# Reshaping a minibinder against an inhibitor I9 domain

The surface this binder covers is a stretch of β-sheet and its neighbouring loops, with exposed hydrophobic side chains set among charged and polar ones. It belongs to an inhibitor I9 domain-containing protein from Russulaceae, and the sequence used may be just one domain of that protein.

Target: MSATGSTIPLHHSYIVVFKKSASDEVINDQAEKVNLNGGTVERKFSSTLLRGFSAEIPNTYLMTLQQSLTQDDSQIDYIEPDSTVTTQMT

Starting binder, a helical miniprotein of 89 residues: PSRAEKVRDVIRILRPIDHEWRKMPMSPAELRARYEQDRRDLREILSEEFSGDDVERFLRFFEEQHRTFLRNGRFSEAALRAVEREMAQ

Structure prediction before any mutation:
Amino acid sequence: MSATGSTIPLHHSYIVVFKKSASDEVINDQAEKVNLNGGTVERKFSSTLLRGFSAEIPNTYLMTLQQSLTQDDSQIDYIEPDSTVTTQMT
Amino acid sequence: PSRAEKVRDVIRILRPIDHEWRKMPMSPAELRARYEQDRRDLREILSEEFSGDDVERFLRFFEEQHRTFLRNGRFSEAALRAVEREMAQ
Repeated sequence: MSATGSTIPLHHSYIVVFKKSASDEVINDQAEKVNLNGGTVERKFSSTLLRGFSAEIPNTYLMTLQQSLTQDDSQIDYIEPDSTVTTQMT
Repeated sequence: PSRAEKVRDVIRILRPIDHEWRKMPMSPAELRARYEQDRRDLREILSEEFSGDDVERFLRFFEEQHRTFLRNGRFSEAALRAVEREMAQ
């Protein structure tokens, strides 16, 4: 048995949430790196309730970011999907 | 931004709140104090993008999630999805 999905997600959106200790400069630098690595930053959040950004992030760069989270000195707190790219049911 | 996008931003804020409340145990009194602080911050953010009626609807939802958290230790994912659909219209 195999799933033959040929629907290609056009983009995957994520929320990158930073630790409280992360400066605005660190957050802005990471957002720029996303843009430089083929992603697209959609919105930055600098409120007391959310520090980070939403972005479309290519899978290859996302894996790099997720690997960096395992380091104790990472400024990123977590990354979660922003929305699920809906597979068309046709 | 479209209305649906603005509503999605609210959900983007509510999920981190749920996460932050789960990071460390809080007594009901401590959680209530945190809820009151987060509610004030949320109202300010919502008021920048939404009418007073929509602001109050989101704040009522947040109050329901505070009660849900006291009972279950997290916000309701089904409720988050439902409010997103309802408010995006």

All structures here are computed, and the effect of each substitution is inferred from prediction rather than measured.

At the outset, binder helix 1 lies across the sheet, where its Asp9, Arg12 and Lys23 form salt bridges. Helices 1 and 2 together surround the target's Leu49. Every substitution is in the binder, and each design is made from and compared with the baseline, the best design so far.

## D9E

My read on D9E is a probable loss in predicted affinity. Binder Asp9 packs against target Arg43 and forms a salt bridge with it. Glutamate keeps the charge and adds a methylene, yet the complex no longer settles into a reliable pose. The pairing may need the shorter reach, though without a pose that is a guess.

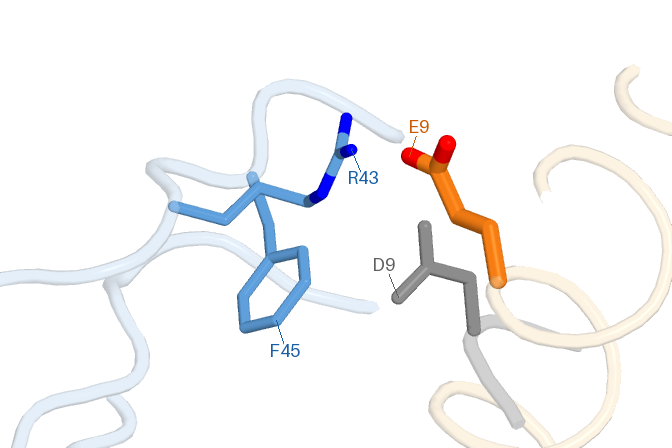
D9E beside target Arg43 and Phe45, with the old side chain gray, the new one orange and target residues blue. In every panel, a dashed line is a polar contact in that particular model; some don't hold up in repeat predictions, and the text doesn't count them.

## D9E/K23V/D41E

For D9E/K23V/D41E, we'd expect weaker binding than the baseline's. Besides altering binder Asp9, it removes the charge Lys23 offers target Asp77 and lengthens Asp41, which hydrogen-bonds to target Thr48 and rests on Leu49. Again no dependable pose emerges. Since D9E does that alone, we can't judge the other two.

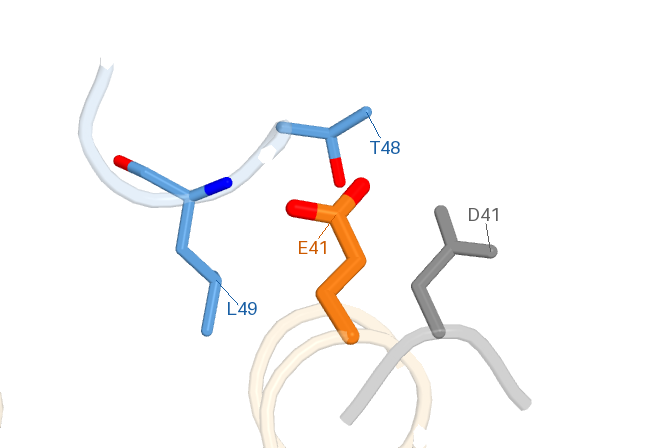
D41E with target Thr48 and Leu49.

## P16A

Flagging P16A: it is predicted to bind far more tightly, and becomes the baseline. Binder Pro16 packs against target Leu50, whereas alanine only grazes Leu49, Leu50 and Tyr78. Nearby, binder Arg12 gains packing on target Phe45 and loses its salt bridge to Glu42.

Those contacts hardly explain so large a gain. Proline lacks the amide hydrogen a helix needs, so I suspect alanine lets helix 1 form and seat more regularly.

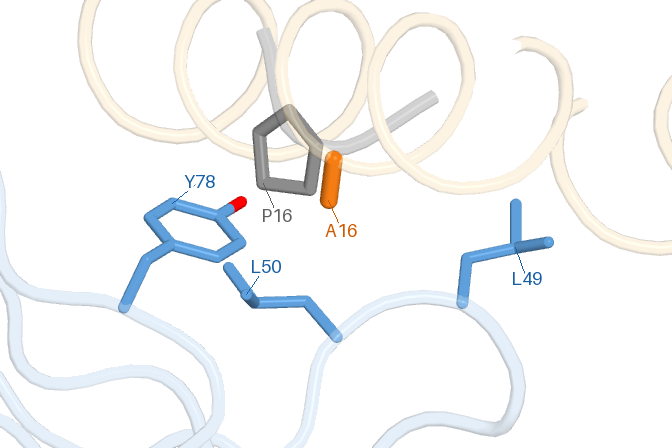
P16A with target Leu49, Leu50 and Tyr78.

## P1A

I read P1A as making no real difference to predicted affinity. The binder's N-terminal proline only brushes target Arg43, and alanine makes no lasting contact, so little seems to be at stake. Pro1 stays.

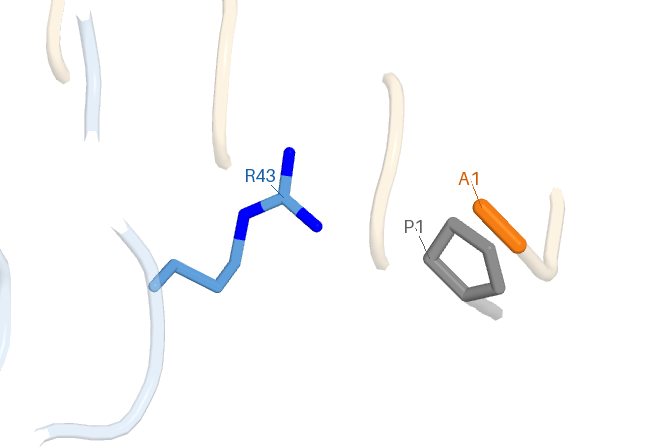
P1A near target Arg43.

## R12D

With R12D, we'd expect weaker binding. Binder Arg12 lies over target Ile15 and Phe45 and forms a salt bridge with Asp82, despite the like charge of Arg43 nearby. Aspartate keeps only the Ile15 contact, although binder Ala16 now meets target Leu50. A short acid probably suits neither the hydrophobic patch nor its acidic edge.

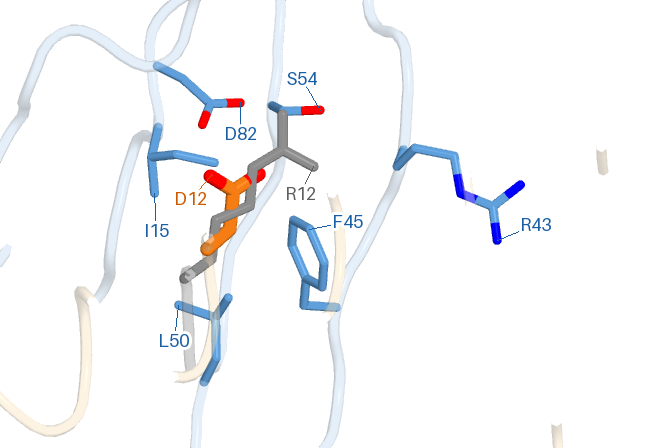
R12D with target residues including Ile15, Arg43, Phe45 and Asp82.

## I45L

I45L is probably indistinguishable from the baseline in modelled binding. Either side chain at this helix 2 position packs against target Ser47 and Leu49, and binder Ala16 picks up Leu50 in the variant. The site appears to accept either branching pattern, and Ile45 stays.

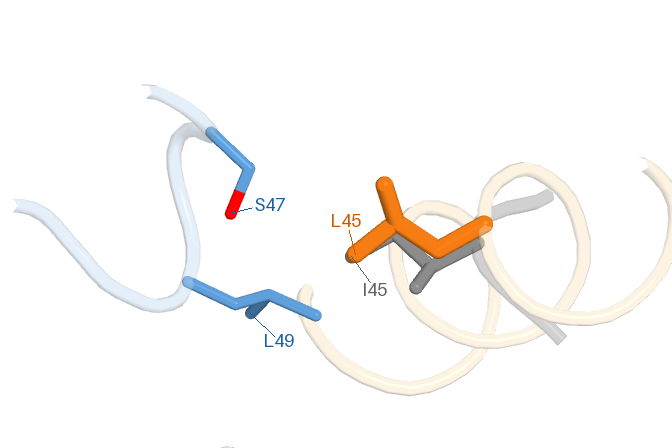
I45L against target Ser47 and Leu49.

## R85A

My read on R85A is no real change in predicted affinity. Neither arginine nor alanine at this position in binder helix 4 holds a contact with the target. The baseline stands.

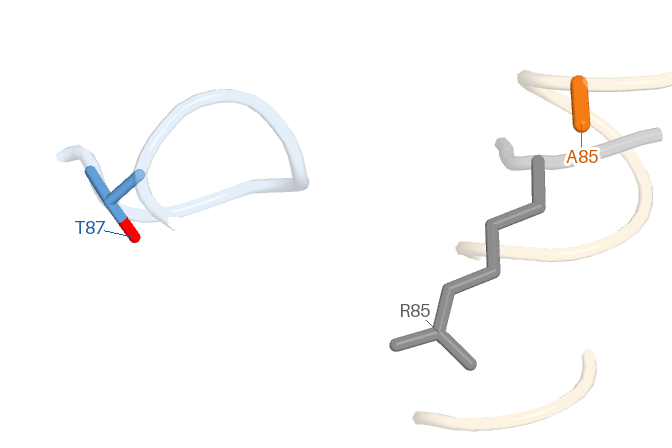
R85A near target Thr87.

## R15V

For R15V, we'd expect binding on par with the baseline's. Binder Arg15, in helix 1, now only skims target Tyr78 and Glu80. Valine does the same and brushes Met89, while binder His19 gains a hydrogen bond to target Glu80. The arginine's charge seems to contribute little, but valine offers no advantage and isn't kept.

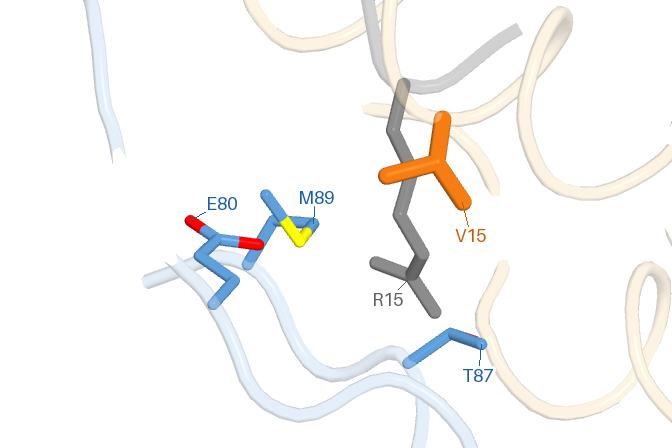
R15V with target Glu80, Thr87 and Met89.

## R8L/R34Q/D41Q

Flagging R8L/R34Q/D41Q: predicted binding is about the same, so the baseline stands. Leucine gives up binder Arg8's salt bridge to target Asp82, along with its hydrogen bond and packing at Thr84. Binder Gln34 removes a positive charge near target Lys20, and Gln41 still rests on target Leu49. Either Arg8's contacts are worth little or the changes offset each other.

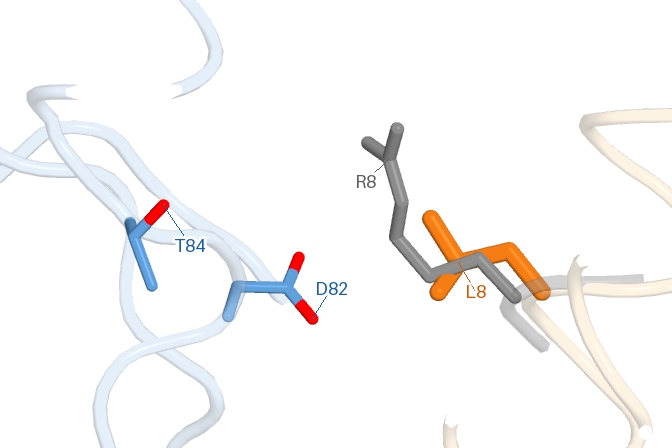
R8L with target Asp82 and Thr84.

## A16G/R34I

I read A16G/R34I as a probable loss in predicted affinity. Binder Gly16 no longer reaches target Leu49 or Leu50, just grazing Tyr78, and neighbouring Ile17 comes off Leu49. Binder Ile34 removes the like charge near target Lys20 but makes no stable contact. I suspect the glycine, which like proline is a poor helix former, though the two substitutions aren't separated.

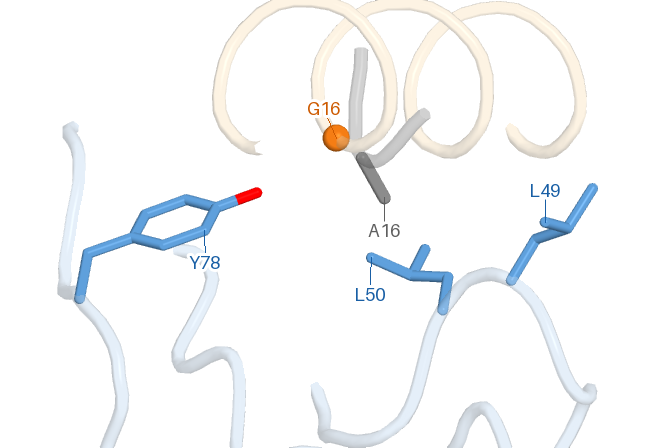
A16G with target Leu49, Leu50 and Tyr78.

## R15Q/K23A/D41N

For R15Q/K23A/D41N, we'd expect much weaker binding. Binder Gln15 loses arginine's light contacts, Ala23 loses the salt bridge to target Asp77, and Asn41 stays against target Leu49. Binder Ile17 also leaves Leu49 and Glu20 moves away from Asp77, as though this end of helix 1 were lifting. The lost salt bridge is a plausible cause, but all three changed together.

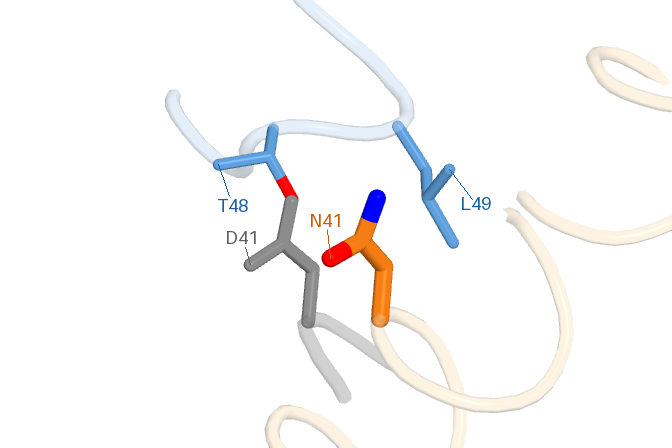
D41N with target Thr48 and Leu49.

## S2T/K23R

S2T/K23R is predicted to bind more tightly, and both substitutions enter the baseline. Binder position 2 stays clear of the target with either residue. Arg23 keeps the salt bridge to target Asp77, and binder Arg12 regains its bridge to Glu42. Arginine's longer reach and broad guanidinium may suit Asp77 better, although a contribution from Thr2 can't be excluded.

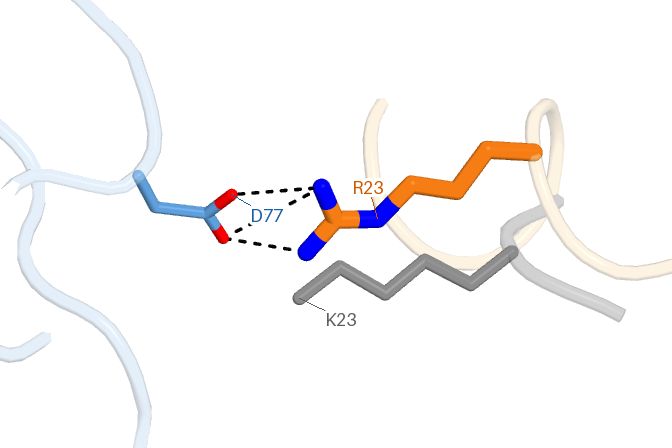
K23R with target Asp77.

## R8S/R15G/I17R

My read on R8S/R15G/I17R is a probable drop in predicted affinity. Binder Arg8 has no persistent contact in this baseline, and serine merely brushes target Thr84 and Thr86. Gly15 loses a light touch on target Ser83, while Arg17 still packs on Leu49 and hydrogen-bonds to its backbone.

Binder Arg12 trades target Glu42 for Thr84, His19 hydrogen-bonds to target Glu80, and Glu20 moves away from Asp77. The new hydrogen bonds don't seem to compensate, perhaps for a glycine in the helix or a charge beside Leu49.

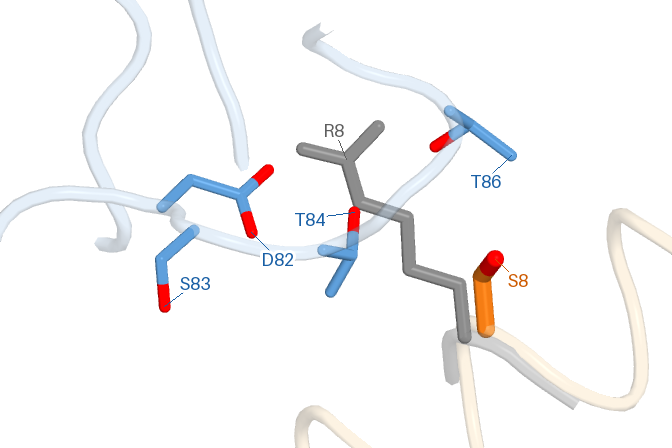
R8S with target Asp82, Ser83, Thr84 and Thr86.

## R15Y

With R15Y, we'd expect stronger binding, and it becomes the baseline. Where binder Arg15 only grazes target Ser83, tyrosine packs against it. The broad ring probably gives helix 1 a footing on this polar loop that the flexible arginine and small valine don't.

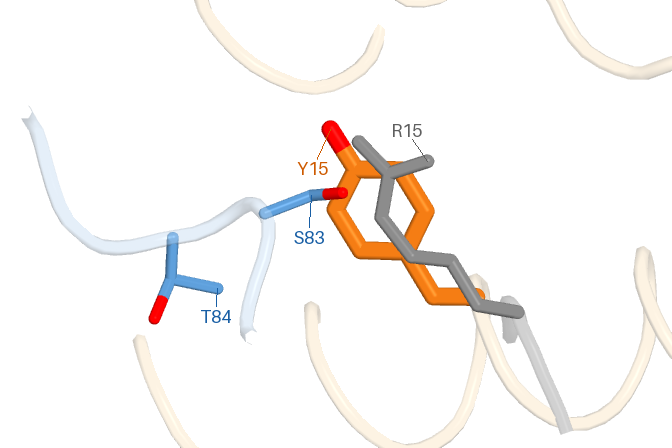
R15Y with target Ser83 and Thr84.

## P1S

Flagging P1S: modelled binding is probably indistinguishable from the baseline's. Serine, like proline, makes only glancing contact with target Arg43. As with alanine, the binder's first residue seems to matter little, and Pro1 stays for this round.

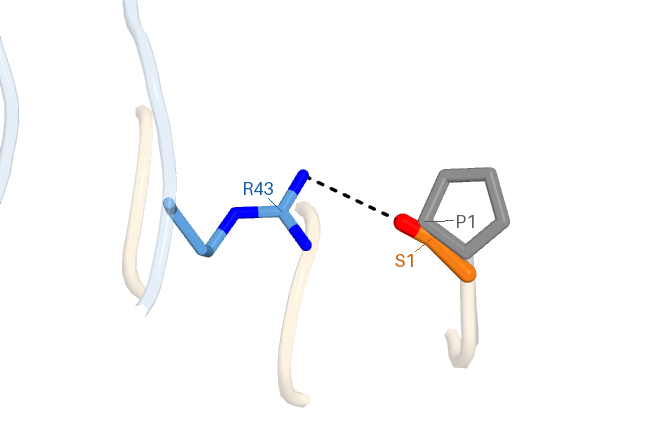
P1S near target Arg43.

## E36L

I read E36L as no real difference in predicted affinity. This position in binder helix 2 makes no sustained contact either way, so leucine has no target surface to cover. It isn't kept.

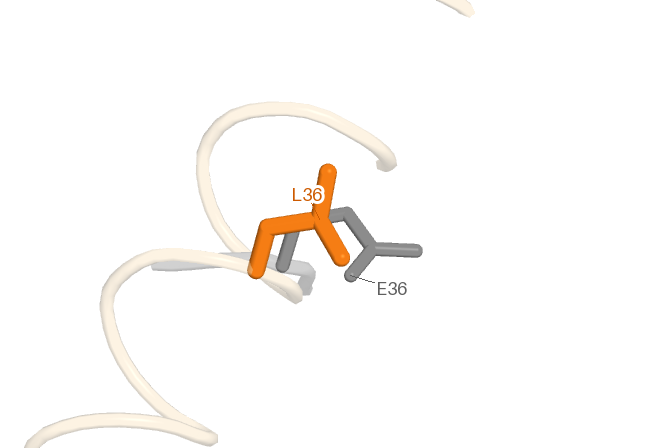
E36L, with no target residue close enough to be drawn.

## Y15F

For Y15F, we'd expect weaker binding. Binder Phe15 keeps the packing on target Ser83 and adds Thr84, and binder Arg81 gains a hydrogen bond to the Ser83 backbone, so the contacts don't explain the loss. Tyrosine's hydroxyl may suit this polar setting, although no specific hydrogen bond from it appears.

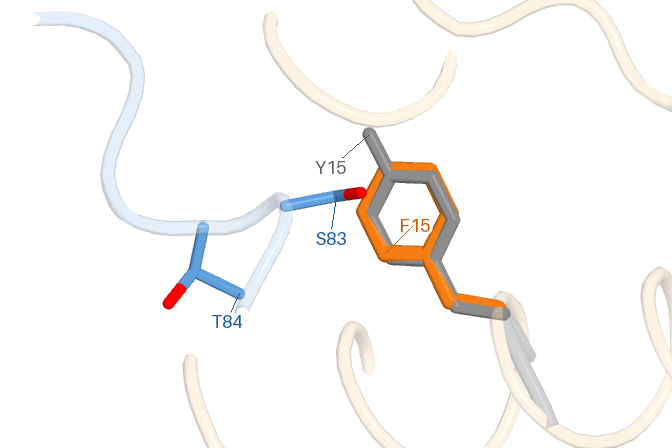
Y15F with target Ser83 and Thr84.

## P1S/R34Q/E84Q

P1S/R34Q/E84Q is predicted to bind more tightly, and all three enter the baseline. Binder Ser1 still just brushes target Arg43, and position 34 stays out of contact. In helix 4, binder Glu84 hardly reaches target Thr84, whereas Gln84 packs against it and hydrogen-bonds to its backbone.

An amide can donate a hydrogen bond where a carboxylate cannot. With P1S neutral alone, E84Q is my leading candidate, but it is never tested by itself.

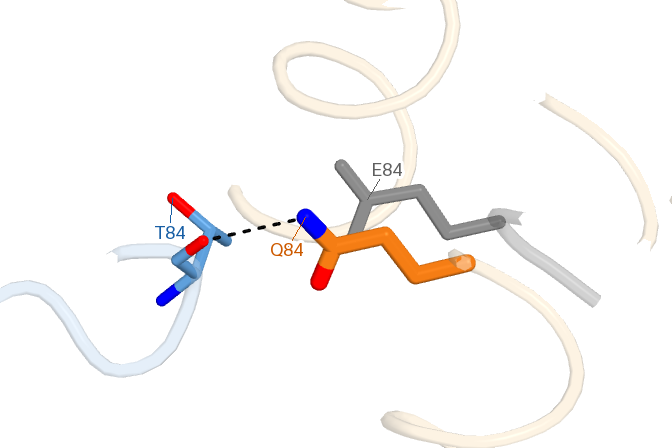
E84Q with target Thr84.

## R8A/R12Y

My read on R8A/R12Y is a large loss in predicted affinity. In this baseline, binder Arg8 forms a salt bridge with target Glu42 and packs on Thr84, and alanine does neither. Binder Tyr12 still covers target Ile15 and Phe45, but replaces the salt bridges to Glu42 and Asp82 with packing and a hydrogen bond at Asp82. Binder Gln84 loses its backbone hydrogen bond, while Ala16 gains target Leu50.

Packing apparently cannot replace positive charge here. The earlier results point more to Arg12 than Arg8, though this design doesn't separate them.

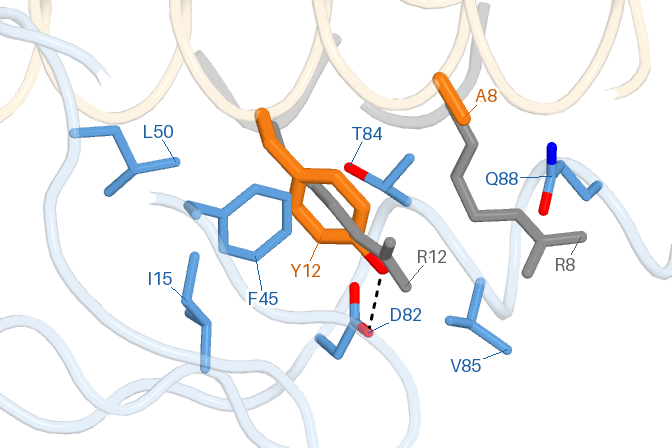
R12Y and R8A with target residues including Ile15, Phe45, Asp82 and Thr84.

## The resulting binder

The best design carries P1S/S2T/R15Y/P16A/K23R/R34Q/E84Q. It is predicted to bind far better than the start, with a confidently modelled interface.

Final binder: STRAEKVRDVIRILYAIDHEWRRMPMSPAELRAQYEQDRRDLREILSEEFSGDDVERFLRFFEEQHRTFLRNGRFSEAALRAVQREMAQ

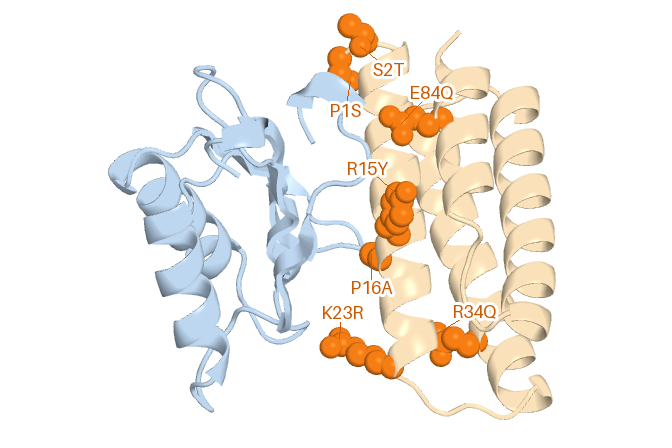
The final complex, with the target pale blue, the binder pale orange and side chains that differ from the start as orange spheres.

## What this target wants

The predictions favor a regular helix 1 with charges matched to the sheet. That means binder Asp9 against target Arg43, and Arg12 lying over target Ile15 and Phe45 while reaching Glu42 and Asp82. At binder position 23, they favor a basic residue facing target Asp77, probably arginine. Position 16 does best with alanine, which is small and helix-friendly.

Target Leu49 stays enclosed by binder Ile13, Ile17, Leu42 and Ile45, with Asp38 and Asp41 alongside, and leucine serves equally at 45. At the target's Ser83–Thr84 loop, the predictions favor tyrosine at binder position 15 and, less certainly, glutamine at 84. Binder positions 1, 36 and 85 look indifferent to the substitutions tried.

They disfavor glutamate at binder position 9, aspartate at 12, phenylalanine in place of Tyr15, and proline at 16. Glycine in helix 1, an uncharged residue at 23 and stripping both Arg8 and Arg12 also look worth avoiding, though that evidence comes from combined substitutions.